Designing a minibinder for an Actinomycetes Nudix hydrolase domain-containing protein

The target is a Nudix hydrolase domain-containing protein from Actinomycetes.

Target sequence: MPTPEFILALRDMIGVHPLWLPGVKAVVTDDGGRLLLVRRADNGRWTVPAGIVEPGEEPAMTAVREVQEETGVIVRVSHLAGVGTTAPVVYPNGDHAQYLDVVMACEYVSGEARVNDDENLEVRWFESDALPELPPLHRRAIEWALDPHARAHFVPEPAGDDH

Starting binder: NKEEIKLVMEKKLVAFRQIDALEERIARARARGGRAAEREIEEIRAEMEEIYQYIDILLIIYYALRAGRPPKYTLQ

All structures and binding outcomes here are predictions from a modelled interface, not measurements.

The first candidate carries K72L, and the modelled interaction is essentially unchanged. In the binder's tail loop, Lys72 forms salt bridges with target Glu70 and Asp117, whereas leucine only grazes target Tyr91. The bridges apparently add little net benefit. The starting design remains the incumbent, the best so far.

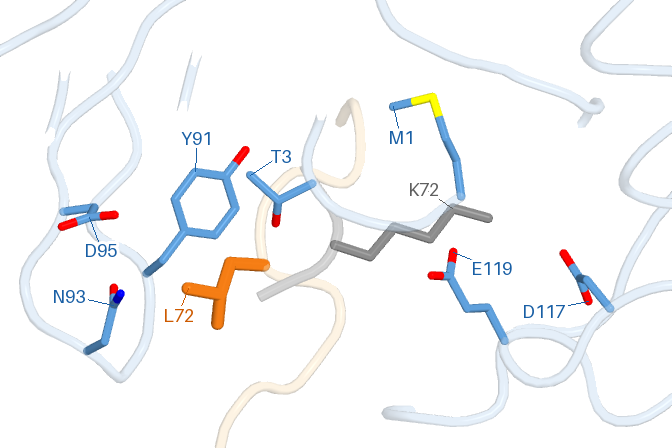
K72L near target Tyr91, Asp117 and Glu119, with the old side chain gray, the new one orange and target residues blue. Each close-up shows one of several predicted models, with close polar atoms joined by dashes; a bond that most other predictions lack is treated as absent in the text.

With F16Y, in the binder's first helix, the modelled interaction becomes far weaker. Phe16 rests against target Arg39, Asn43, Gly44 and Leu121, but the tyrosine variant cannot be placed reliably, so its contacts are unknown. The added hydroxyl may be hard to accommodate.

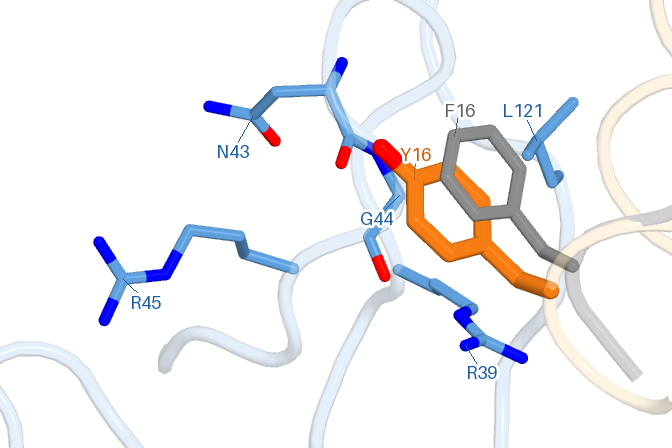
F16Y laid onto the earlier design's pose, beside target Arg39, Asn43, Gly44 and Leu121.

D20E/K72R weakens the modelled interaction. In the first helix, Glu20 keeps aspartate's salt bridge to target Arg39. Arg72 trades the lysine's bridges for one with target Glu119, but approaches the positive target Arg40. Repulsion there could contribute, although the two swaps cannot be judged separately.

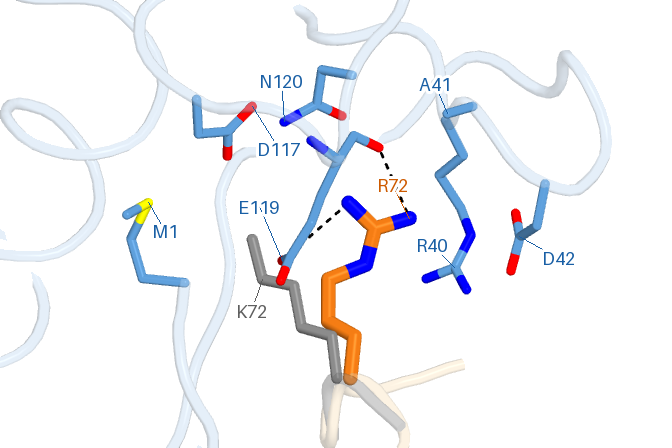
K72R among target Arg40, Asp117 and Glu119.

F16L/L75Q strengthens the modelled interaction and becomes the incumbent. Leu16 only brushes the patch that phenylalanine covered. In the tail, Gln75 stays against target Gly23, Lys25 and Tyr99 and hydrogen-bonds to the backbone of target Val24, which a leucine side chain cannot do. The binder also shifts, bringing its Glu23 and Ile26 onto target Glu133. Either swap, or both, could account for the gain.

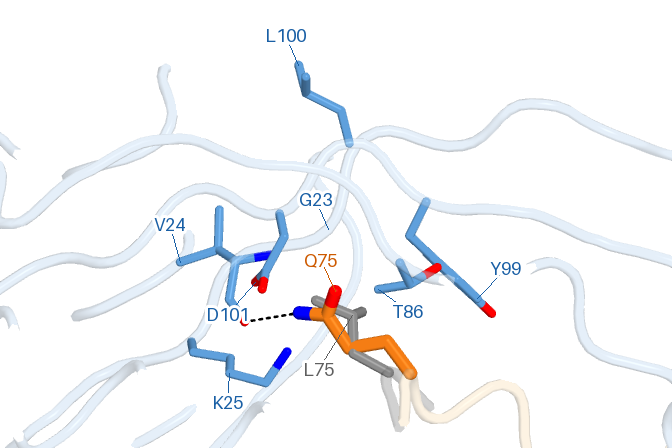
L75Q beside target Gly23, Val24, Lys25 and Tyr99.

Next comes L16I, which makes the modelled interaction stronger and is carried forward. Where leucine made glancing contact, isoleucine settles against target Gly44 and Leu121, and binder Lys12 gains packing with target Asp42. The two side chains are the same size, so branching nearer the backbone probably gives the better fit.

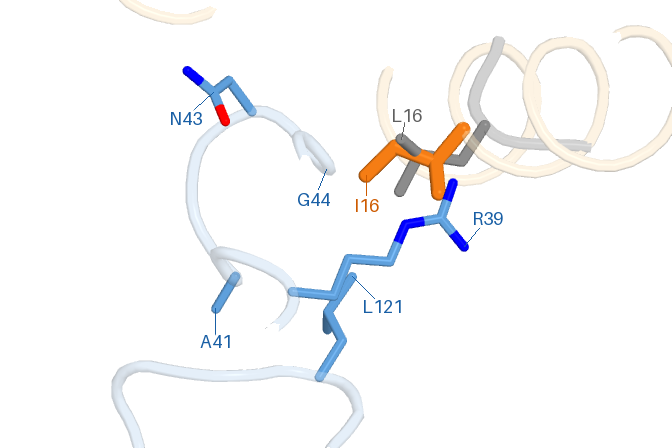
L16I near target Asn43, Gly44 and Leu121.

The modelled interaction gets weaker with I16Y, so isoleucine stays. Tyrosine reaches further, to target Arg39 and Asn43, and hydrogen-bonds to the latter's backbone. Meanwhile, binder Lys12 loses its hold on target Asp42, and binder Glu23 leaves target Pro132. The ring seems to win local contacts at the expense of others.

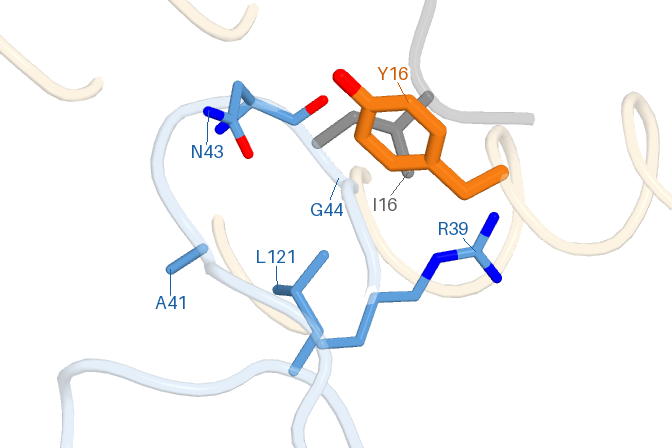
I16Y alongside target Arg39, Asn43, Gly44 and Leu121.

E49H, in the binder's second helix, gives a weaker modelled interaction. Glu49 forms a salt bridge with target Arg45, while histidine finds no lasting partner. Shorter and mostly uncharged, it is probably a poor substitute opposite an arginine.

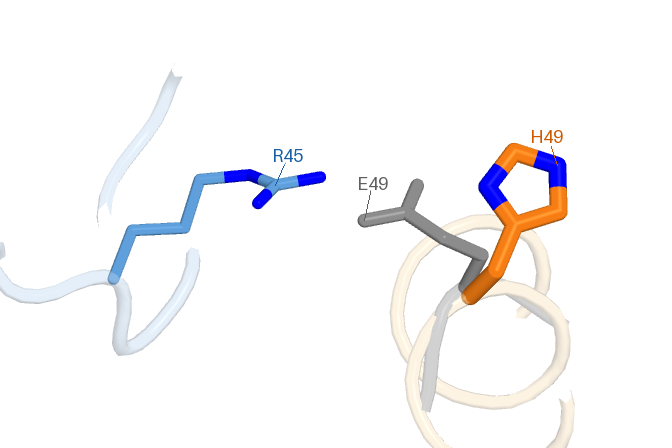
E49H with target Arg45.

The candidate E23F/I60Y, with a swap in each helix, makes the modelled interaction much weaker. Phe23 lies against target Trp46 and Pro132 but lacks glutamate's hydrogen bond to the backbone of target Glu133, and binder Ile26 loses that residue too. Tyr60 touches target Pro92 as isoleucine did, yet binder Leu59 no longer does. Either ring might be disturbing its neighbours.

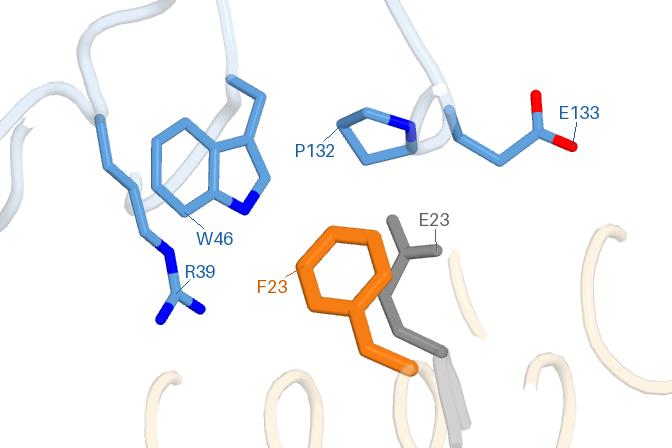
E23F near target Trp46, Pro132 and Glu133.

D20W sharply weakens the modelled interaction. Asp20 pairs with target Arg39, whereas tryptophan merely skims that residue and target Glu122. Binder Glu23 takes over the bridge to Arg39, giving up its packing on target Pro132 and its hydrogen bond to target Glu133. A small acid appears to suit position 20, despite the nearby negative charge of Glu122.

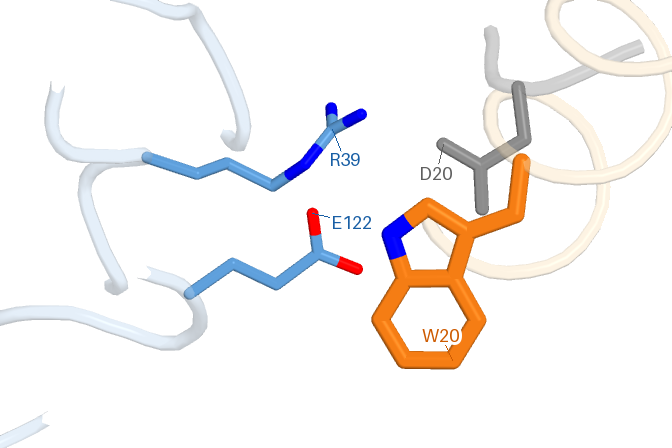
D20W beside target Arg39 and Glu122.

K72L is now tried on the incumbent bearing Ile16 and Gln75, and the modelled interaction gets stronger. Here Lys72 bridges to target Glu119, rather than to its original partners. Leucine lies against target Asp42 and Glu119, and its backbone hydrogen-bonds to target Arg40. Binder Gln75 also gains a hydrogen bond to target Asp101, suggesting that the tail seats better. The swap is kept, and shows how a change that is neutral in one background can help in another.

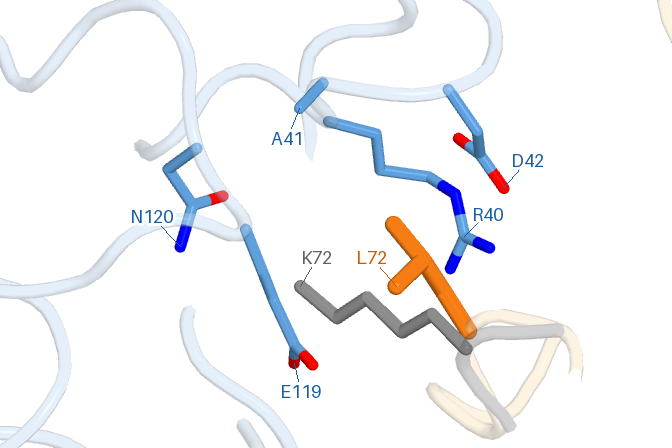
K72L among target Arg40, Asp42 and Glu119.

Y52F/L59I, both in the second helix, leaves the modelled interaction far weaker. Residue 52 still meets target Arg45, and residue 59 still meets target Asp42, Asn43 and Pro92, so the local contacts do not explain the drop. Losses appear elsewhere, including the backbone hydrogen bond from binder Leu72 to target Arg40.

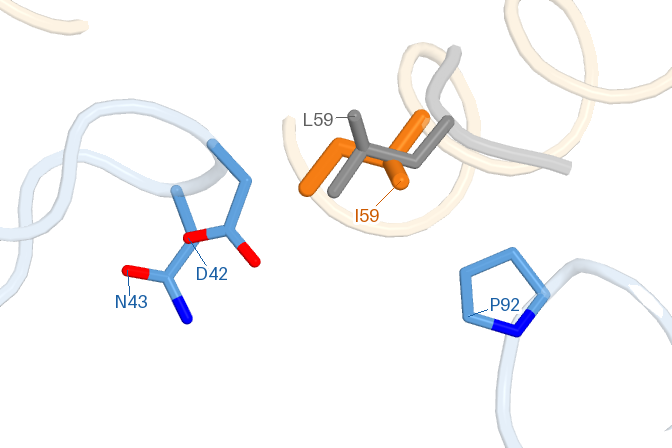
L59I near target Asp42, Asn43 and Pro92.

A much weaker modelled interaction follows I55N/Y63I. On the second helix, Ile55 rests on target Asn43, and Tyr63 on target Pro92 and Asn93. Neither replacement maintains contact, and the binder adopts a different pose. The original pair may help to orient the helix, though their shares are unresolved.

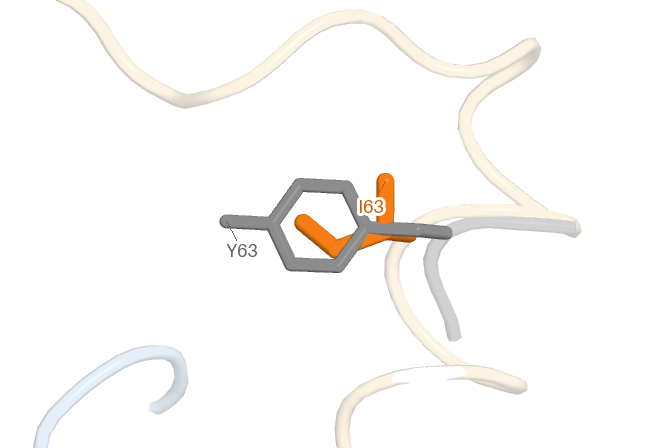
Y63I with the old binder laid onto the new pose and no target residue close enough to draw.

With R30E, in the first helix, the modelled interaction weakens greatly. Arg30 forms a salt bridge with target Glu133, while glutamate has no stable contact, and binder Glu23 and Ile26 also lose their packing there. Reversing the charge probably repels this part of the helix from the target.

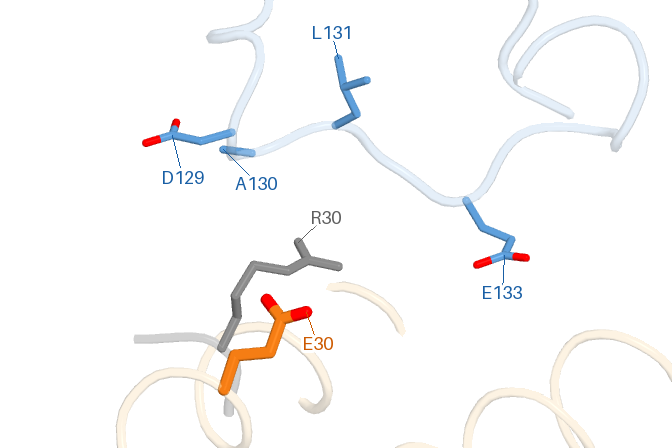
R30E near target Asp129, Leu131 and Glu133.

K12W/Y63Q makes the modelled interaction far weaker. In the first helix, Lys12 hydrogen-bonds to the backbones of target Ala41 and Asp42. Tryptophan keeps only the latter bond and leans on target Leu121, while binder Ile16 loses its packing, perhaps crowded out. Gln63 retains target Pro92 but not Asn93, so it may share the cost.

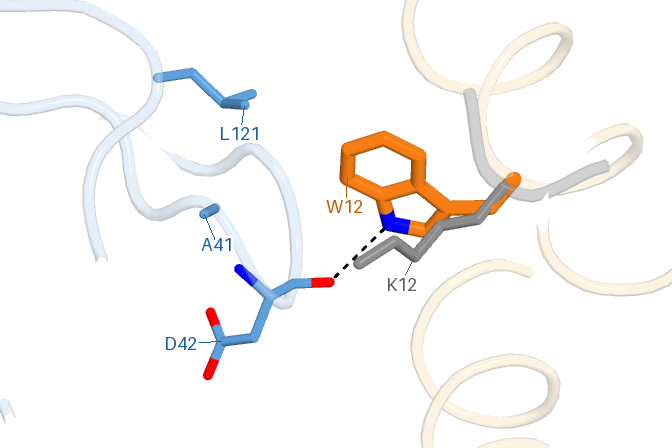
K12W beside target Ala41, Asp42 and Leu121.

Q75Y weakens the modelled interaction. Tyrosine keeps glutamine's partners, adds packing with target Val24, Ala50 and Gly51, and hydrogen-bonds to target Lys25. However, binder Pro70 leaves target Thr3 and Leu8, and binder Pro71 leaves target Tyr91. Fitting the larger ring seems to unseat the earlier part of the tail.

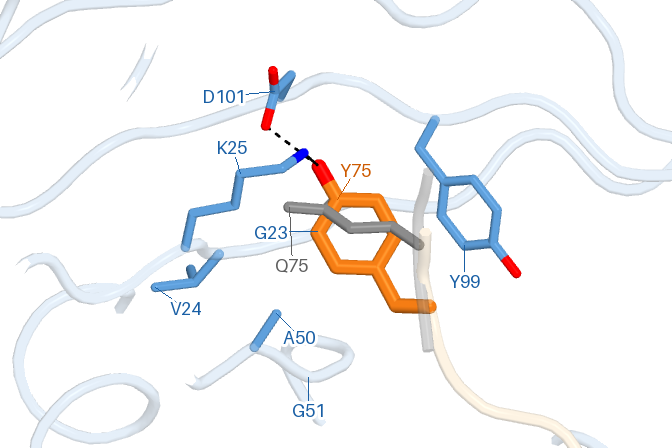
Q75Y among target Lys25, Ala50, Tyr99 and Asp101.

L72F leaves the modelled interaction about level, and the incumbent keeps leucine. Phenylalanine preserves the backbone hydrogen bond to target Arg40 and the packing on target Asp42 and Glu119. It also reaches target Ala41, with no evident benefit.

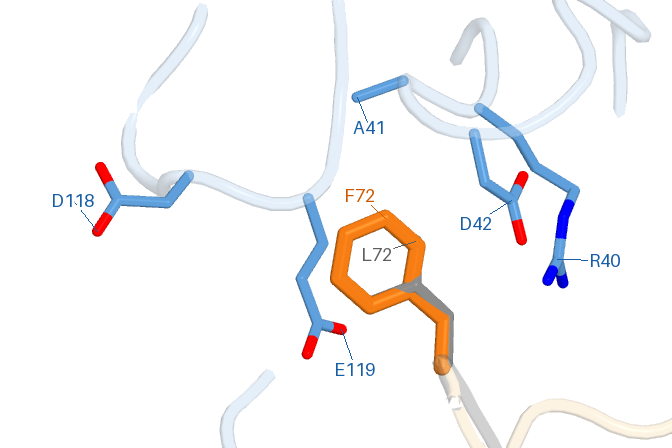
L72F near target Arg40, Ala41, Asp42 and Glu119.

The best design overall carries F16I/K72L/L75Q. Its interface is confidently predicted, and its modelled interaction is far stronger than that of the starting binder.

Final binder: NKEEIKLVMEKKLVAIRQIDALEERIARARARGGRAAEREIEEIRAEMEEIYQYIDILLIIYYALRAGRPPLYTQQ

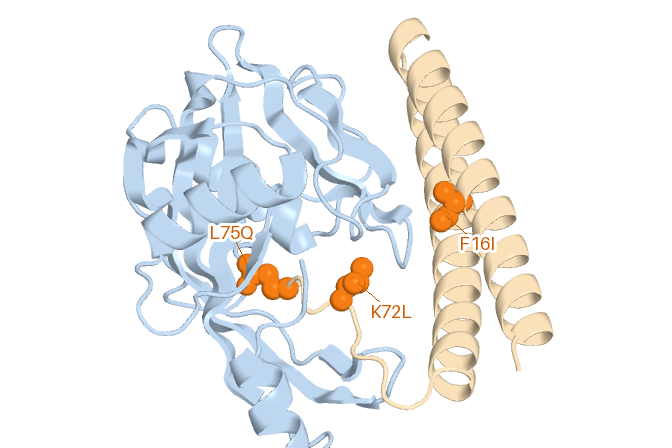
The whole final complex, with the target pale blue, the binder pale orange and side chains that differ from the start as orange spheres.

Against this target, the predictions favor a binder that engages through both helices and the tail. On the first helix, they favor compact, branched Ile16 against target Gly44 and Leu121, a small acid at 20 facing target Arg39, and a positive charge at 30 facing target Glu133. On the second, they favor an acid at 49 opposite target Arg45. Binder Lys12, Glu23, Tyr52, Ile55, Leu59, Ile60 and Tyr63 also line the interface and seem worth keeping, although they were changed only in pairs.

In the tail, the predictions favor a hydrophobic residue at 72 once Ile16 and Gln75 are present, with leucine and phenylalanine about equal. At 75 they prefer slim, polar glutamine to tyrosine. Binder Tyr73, never swapped, makes extensive contact, including hydrogen bonds to target Arg11 and Asp95. The changes to avoid are broken charge pairs on the helices and bulky rings such as tyrosine at 16 or 75 and tryptophan at 20, which tend to cost contacts elsewhere in the modelled interface.